Engineer: A lone histidine sits in a loop at this site, among leucines, lysines and a tyrosine. The target is ribosomal-protein-S18p-alanine acetyltransferase from an uncultured Candidatus Thioglobus species: MAIKFRKATDDDINALHQLDQLSDSEHHWKLDFFSKNKILLAVIDREIAGFLAYQLSDVVEILRISTHPVFHRQGVASALIEQLKQHTLPIWLEVRAGNGRAYGLYKKLNFKETGIRKKYYSDGEDAKIMLFK

The binder, a nanobody numbered sequentially along its chain, starts as: QVQLQESGGGLVQAGGSLRLSCAASGNVRIIVAMGWYRQAPGKERELVAGITRIGKTEYADSVKGRFTISRDNAKNTVYLQMNSLKPEDTAVYYCAVSDIPIEFEEENFDYWGQGTQVTVSS

This is the structural model for those sequences.
Amino acid sequence: MAIKFRKATDDDINALHQLDQLSDSEHHWKLDFFSKNKILLAVIDREIAGFLAYQLSDVVEILRISTHPVFHRQGVASALIEQLKQHTLPIWLEVRAGNGRAYGLYKKLNFKETGIRKKYYSDGEDAKIMLFK
Amino acid sequence: QVQLQESGGGLVQAGGSLRLSCAASGNVRIIVAMGWYRQAPGKERELVAGITRIGKTEYADSVKGRFTISRDNAKNTVYLQMNSLKPEDTAVYYCAVSDIPIEFEEENFDYWGQGTQVTVSS
């Protein structure tokens, strides 16, 4: 299965919003999130299989990764993250303390936990800070 | 913001050579892929060559064997060595960069230079 990558354009915004609604996240982004941020798409057979939203500053900050349920367990999230590793900047993210699946993925991809923010999310859940250097 | 400055264009006889350079400045740490595009009068802009930070390259079929792309990561500069030039190579040549190592499709490049004219006379 060949995964191809491209940057999102304005024509992708509605599809990305719909894909994010299918995720099992407790928080879903509004449409303007997808127009405000850099978005890398993973494409399989001309279909958007997943996306990675990010911003660039003194780090590459990952804001959201979503994979379409049809393409789960095919390495889409890992492949998206691997595209960012050619940067010379560190890759930084926050993950819910209770999200063991995401935490495990990031550990497998050699991210290291560097901090915890207590009661960071609106529901009171802690965030773990993870960094790839 | 990344700024790109092309140099090295000019007039050359068919069969001759030119070397284009493109120096990047500004937030250069975000640069991963660099490429050269060209646009002849009345034609669509087309990829000439692309190169990633790790040195993977792609060339348009029309330039394979004649053109060589290279980059100096320490200087944040990409080069295009153009040998055996033909009148058909006459175009404005644009440098472009992307913050991801992706397909060298035009829409994947966020930052573009102003272009440098290459004219190949017969």

Analyst: All structures and outcomes here are computed, not measured. Mutated positions are the binder's, and the residues they contact are the target's. The starting design has no reliable pose.

Engineer: Take I to P at position 100, in CDR3, with no known contacts. Is this candidate worth pursuing?

Analyst: No, it is predicted to bind worse. Proline restricts the backbone and removes a hydrogen-bond donor, but with neither version placed reliably, contacts cannot explain the drop.

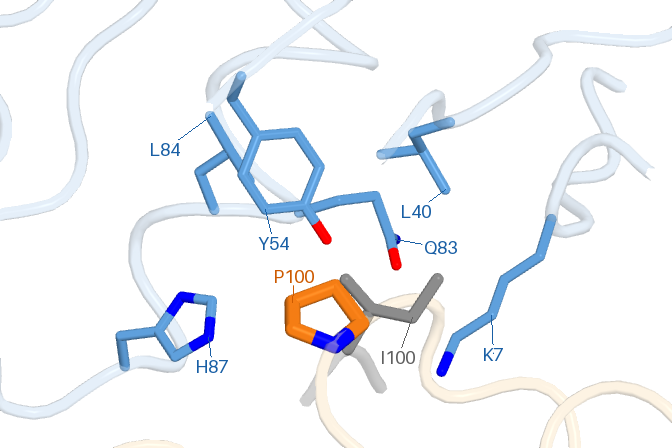
I to P at position 100 near target L40, Y54 and H87, with the old side chain gray, the new one orange and target residues blue. Only one of the repeated predictions is pictured each time, with dashes for its possible hydrogen bonds; only those that persist from model to model count as bonds in the text.

Engineer: Consider I to V at position 30, in CDR1, also without known contacts. Does it bind less well than the running best?

Analyst: No, about as well in the prediction. V30 rests against target L56, but brings no overall gain, so the starting design stays.

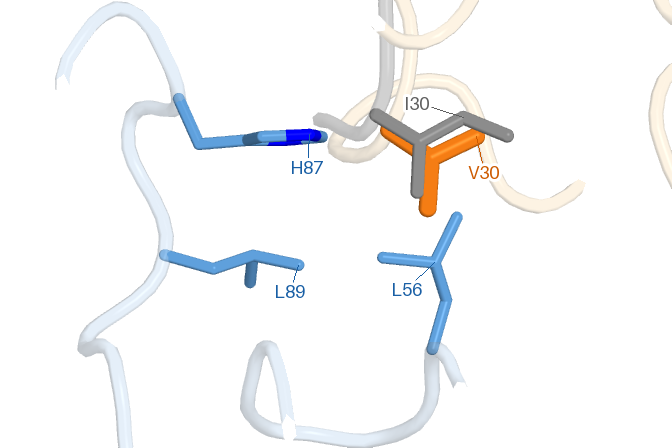
I to V at position 30, near target L56, H87 and L89.

Engineer: Is the binder improved by R to N at position 53, in CDR2, with P to V at position 101? Neither has established contacts.

Analyst: Computationally it appears so, and this becomes the running best. N53 grazes target Q86, while V101 packs against Q86 and hydrogen-bonds to it through its own backbone. Replacing proline may free the loop to make that bond, though either mutation could be responsible.

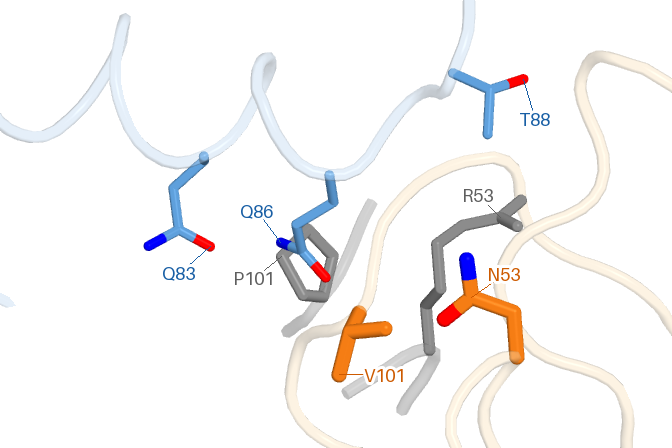
P to V at position 101 and R to N at 53, near target Q83, Q86 and T88.

Engineer: Now R to I at position 29, D to H at 99, N to R at 108 and D to Q at 110. R29 leans on target L89, and N108 bonds to K7's backbone. D99 and D110 each form salt bridges with K7 and K38; D99 also hydrogen-bonds to Y54 and H87 and touches L56. True or false: this binds less tightly.

Analyst: True, far less tightly by prediction, with no dependable pose. Removing two acids and adding an arginine beside the target's lysines probably spoils the charge match.

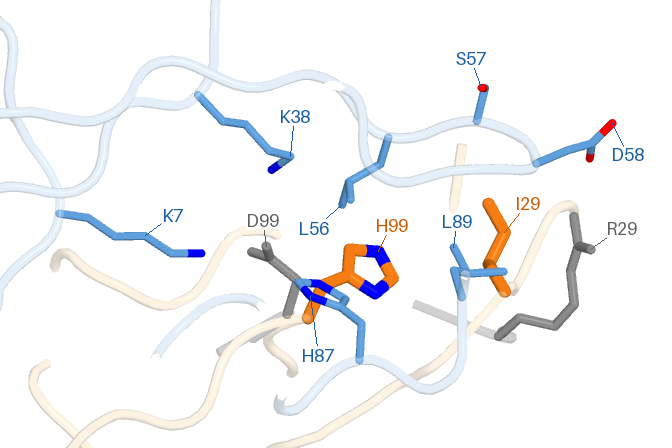
D to H at position 99 and R to I at 29, laid onto the earlier pose near target K7, K38, H87 and L89.

Engineer: Take D to Y at position 99 and I to Q at 102. D99 holds that polar network, and I102 lies against target F5 and R6. Compared with the running best, has binding improved?

Analyst: No, predicted binding falls sharply and the pose becomes uncertain. Tyrosine cannot form salt bridges and glutamine is less hydrophobic, so both may contribute.

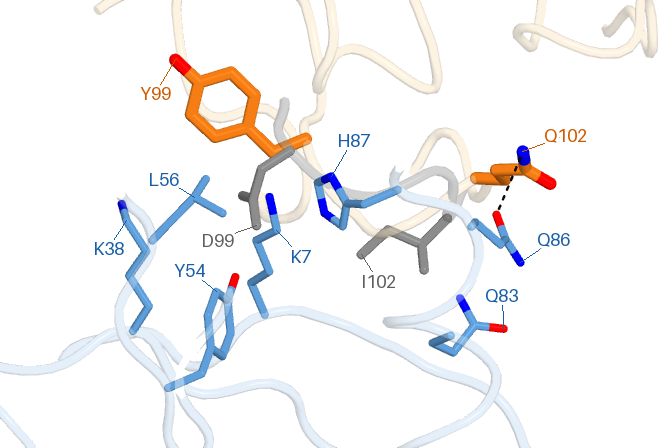
D to Y at position 99 and I to Q at 102, near target K7, K38, Y54 and H87.

Engineer: What about D to P at position 99, the lysines' partner, with I to D at 100, which packs against target L40 and Y54? Worth pursuing?

Analyst: No, it is modelled to bind far worse, without a settled pose. Shifting the acid one position along apparently fails to replace D99, perhaps because it then faces a hydrophobic patch.

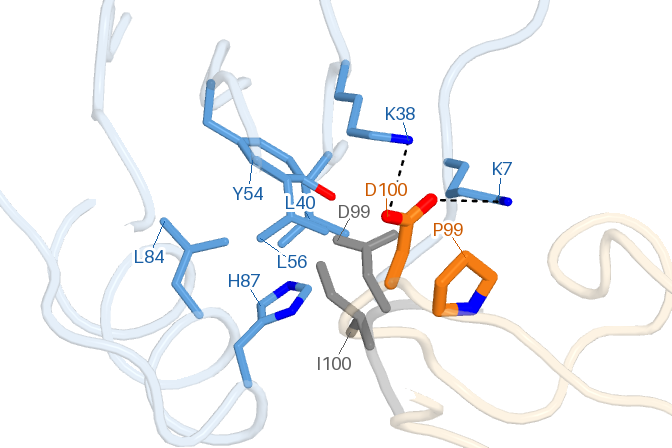
I to D at position 100 and D to P at 99, near target K7, K38, L40 and Y54.

Engineer: Consider N to T at position 27, I to Y at 100 and I to W at 102. N27 brushes target S57, while the isoleucines cover L40, Y54, F5 and R6. Does this bind less well?

Analyst: Yes, much less well in the prediction, and it cannot be placed reliably. The aromatic rings may be too bulky for spaces that suit isoleucine.

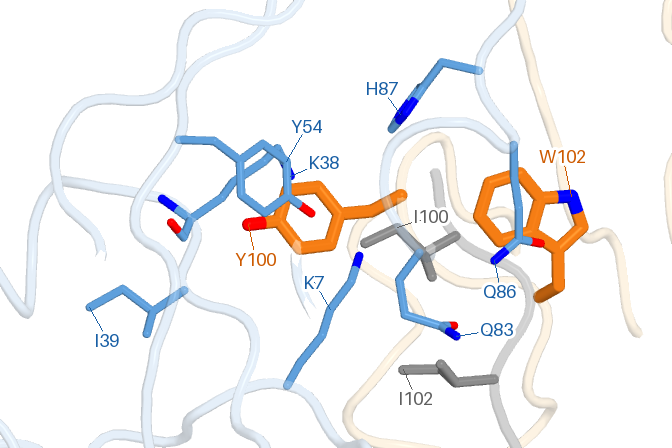
I to Y at position 100 and I to W at 102, laid onto the earlier pose near target K7, Y54 and H87.

Engineer: Now I to M at position 30, N to D at 53, S to G at 98 and Y to F at 111. I30 packs against target L56, S98 hydrogen-bonds to K7, and N53 and Y111 skim Q86 and K38 respectively. Is the binder improved?

Analyst: It appears not; predicted binding worsens and no clear pose emerges. The contacts do not single out a cause.

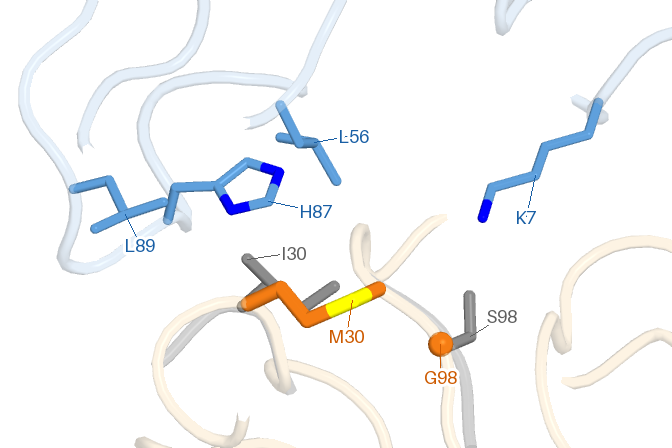
I to M at position 30 and S to G at 98, near target K7, L56 and H87.

Engineer: Take R to H at position 29, I to M at 100, E to S at 107 and N to Q at 108. R29 meets target L89, I100 meets L40 and Y54, E107 grazes K7 and T9, and N108 bonds to K7's backbone. True or false: this binds less tightly.

Analyst: False; computed binding is roughly equal, so the running best stays. H29 keeps L89 and bonds to S57's backbone, M100 additionally reaches K7, Q83 and L84, Q108 adds contact with K7, and S107 loses touch. Extra contacts need not mean a better design.

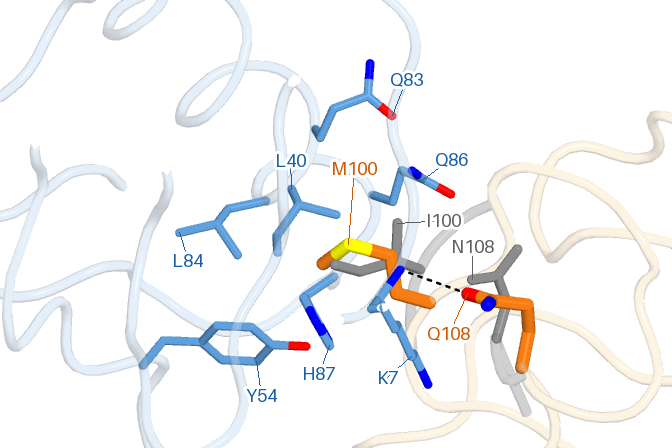
I to M at position 100 and N to Q at 108, near target K7, L40, Y54 and L84.

Engineer: Is I to L at position 100, against target L40 and Y54, worth pursuing alone?

Analyst: Yes, it is predicted to bind better and is carried forward. L100 keeps L40 and trades Y54 for K7, L84, Q86 and H87. The two side chains are the same size, so leucine's branching, farther from the backbone, probably fits better.

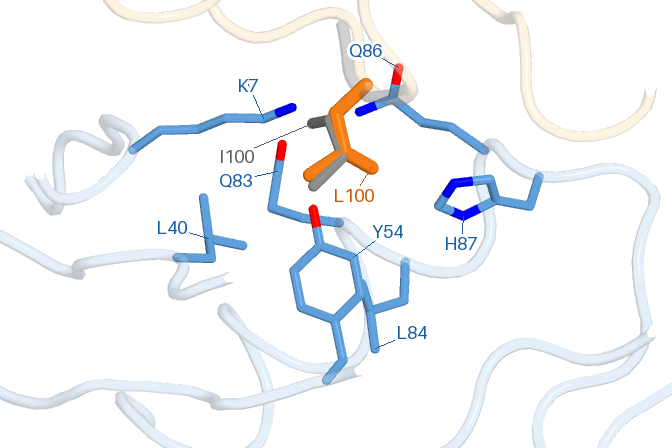
I to L at position 100, near target L40, L84, Q86 and H87.

Engineer: Consider N to T at position 27, I to V at 30, S to K at 98 and N to S at 108. N27 brushes target S57, I30 touches L56, and S98 and N108 hydrogen-bond to K7. Does this bind less well?

Analyst: Yes, far less well as modelled, with no trustworthy pose. V30 was tolerated alone earlier, and the new lysine could repel target K7, though that is not isolated.

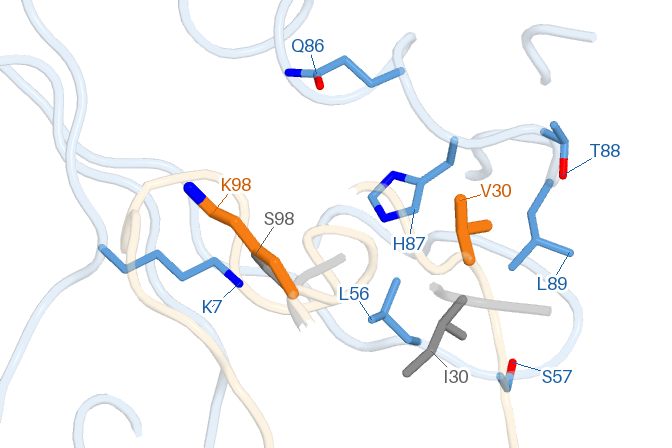
I to V at position 30 and S to K at 98, laid onto the earlier pose near target K7 and L56.

Engineer: Now S to W at position 98, V to T at 101 and I to S at 102. S98 bonds to target K7, V101's backbone bonds to Q86, and I102 covers F5, R6, K7 and L40. Is the binder improved?

Analyst: It appears not; predicted binding drops steeply and the pose is unresolved. Serine likely leaves that patch uncovered, and tryptophan may crowd K7.

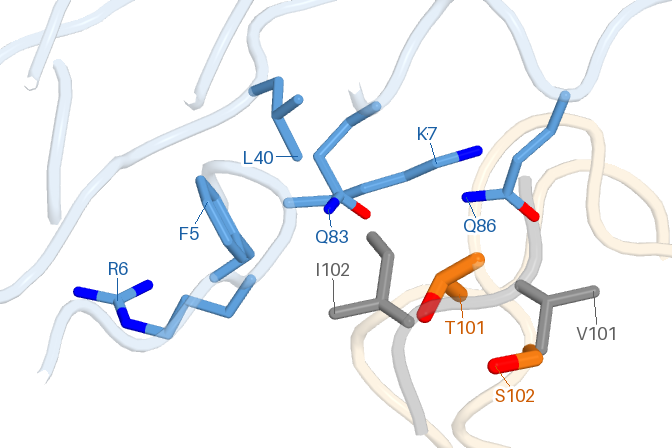
I to S at position 102 and V to T at 101, laid onto the earlier pose near target F5, R6, L40 and Q86.

Engineer: Take T to S at position 52, I to L at 102 and N to D at 108. T52 has no lasting contact, I102 covers that same patch, and N108 bonds to target K7's backbone. True or false: this binds less tightly.

Analyst: False; it is expected to bind more tightly and becomes the running best. S52 stays clear, L102 packs against R6, K7 and L40, and D108 bonds to K7 through its own backbone. Added negative charge may suit this basic surface, but D99 loses its bridge to K38, so the contacts leave the gain unexplained.

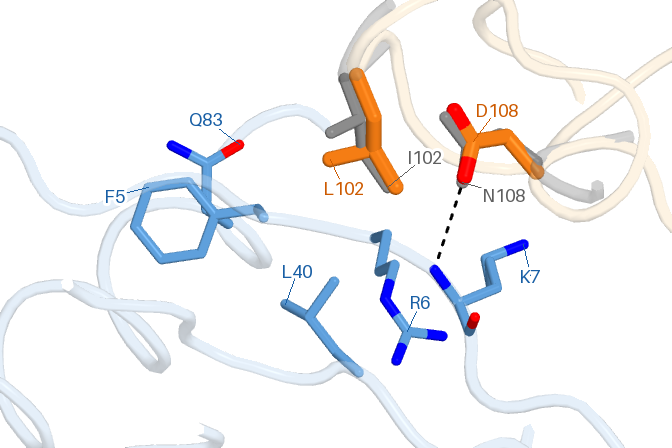
I to L at position 102 and N to D at 108, near target R6, K7 and L40.

Engineer: Consider R to S at position 29, E to K at 58, S to G at 98 and E to G at 107. R29 rests on target L89, E58 has no lasting contact, S98 bonds to K7, and E107 touches T9. Compared with the running best, has binding improved?

Analyst: Yes, in the prediction, and all four are kept. S29 skims S57, T88 and L89, G107 grazes K7, and K58 and G98 make no stable contact. Elsewhere, N53 bonds to Q86's backbone, D99 regains K38 and L102 reaches F5, while L100 loses H87. The loops may settle differently. G98 also appeared in a weaker candidate, so context seems to matter.

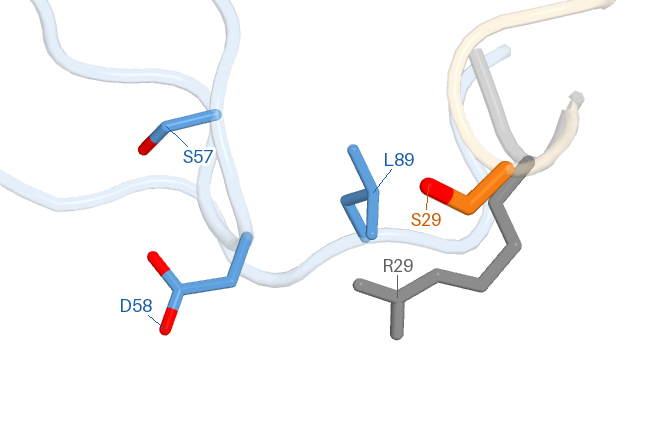
R to S at position 29, near target S57, D58 and L89.

Engineer: Now V to T at position 32, N to S at 53, L to S at 100 and L to T at 102. V32 packs against target Q86 and H87, N53 bonds to Q86's backbone, and the leucines cover L40, L84, Q86, F5 and R6. Worth pursuing?

Analyst: No, it is predicted to bind far worse, with no convincing pose. Small polar side chains probably cannot replace that hydrophobic packing.

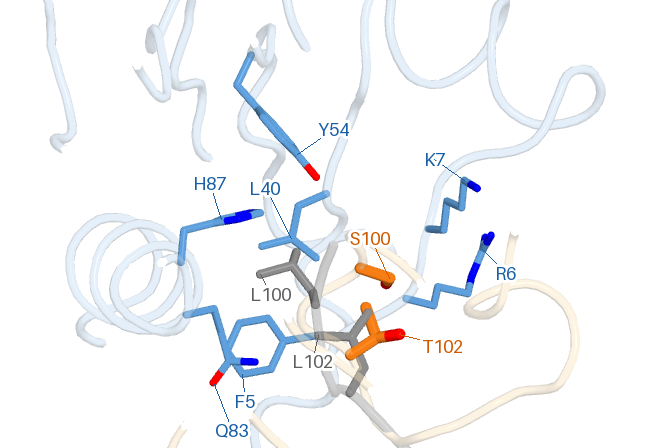
L to T at position 102 and L to S at 100, near target F5, R6, L40 and Y54.

Engineer: Take L to K at position 102 and D to T at 110. L102 lies on target F5, R6 and L40, and D110 bridges K7 and K38. Does this bind less well?

Analyst: Yes, much less well by prediction, and placement is uncertain. Adding a positive charge near R6 while removing an acid probably works against this basic surface.

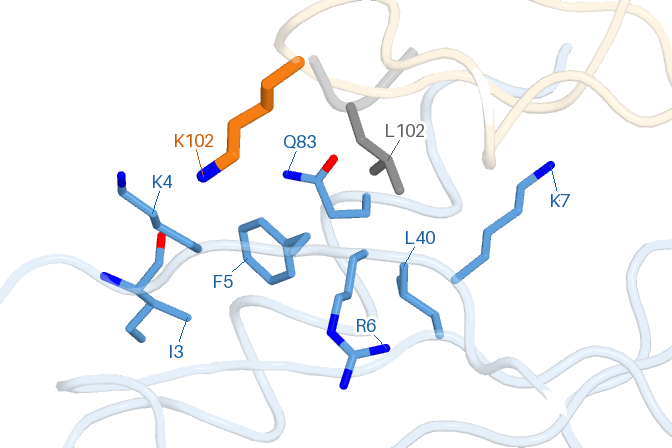
L to K at position 102, laid onto the earlier pose near target F5, R6, K7 and L40.

Engineer: Which design comes out best overall?

Analyst: The candidate that introduced S29, K58, G98 and G107. It is predicted to bind far better than the start, with a confidently modelled interface: QVQLQESGGGLVQAGGSLRLSCAASGNVSIIVAMGWYRQAPGKERELVAGISNIGKTKYADSVKGRFTISRDNAKNTVYLQMNSLKPEDTAVYYCAVGDLVLEFEEGDFDYWGQGTQVTVSS

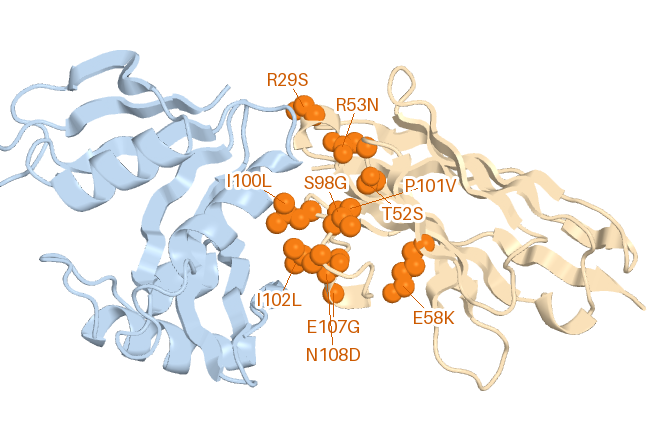
The final complex, with the target pale blue, the binder pale orange and side chains that differ from the start as orange spheres.

Engineer: What does this target want from a binder?

Analyst: The predictions favor a CDR3 combining acids with aliphatic side chains. Binder D99 and D110 pair with target K7 and K38, and D99 also hydrogen-bonds to Y54 and H87. Leucines at 100 and 102 cover the surface around target L40, L84 and F5, with L100 the only gain traced to a single mutation. The backbones of binder V101 and D108 bond to Q86 and K7. Outside CDR3, binder I30 and V32 supply packing, and N53 bonds to Q86's backbone.

The predictions disfavor removing the acids at 99 and 110, adding positive charge near target R6 and K7, and putting polar or bulky aromatic residues at 100 and 102, though those warnings all come from combined mutations.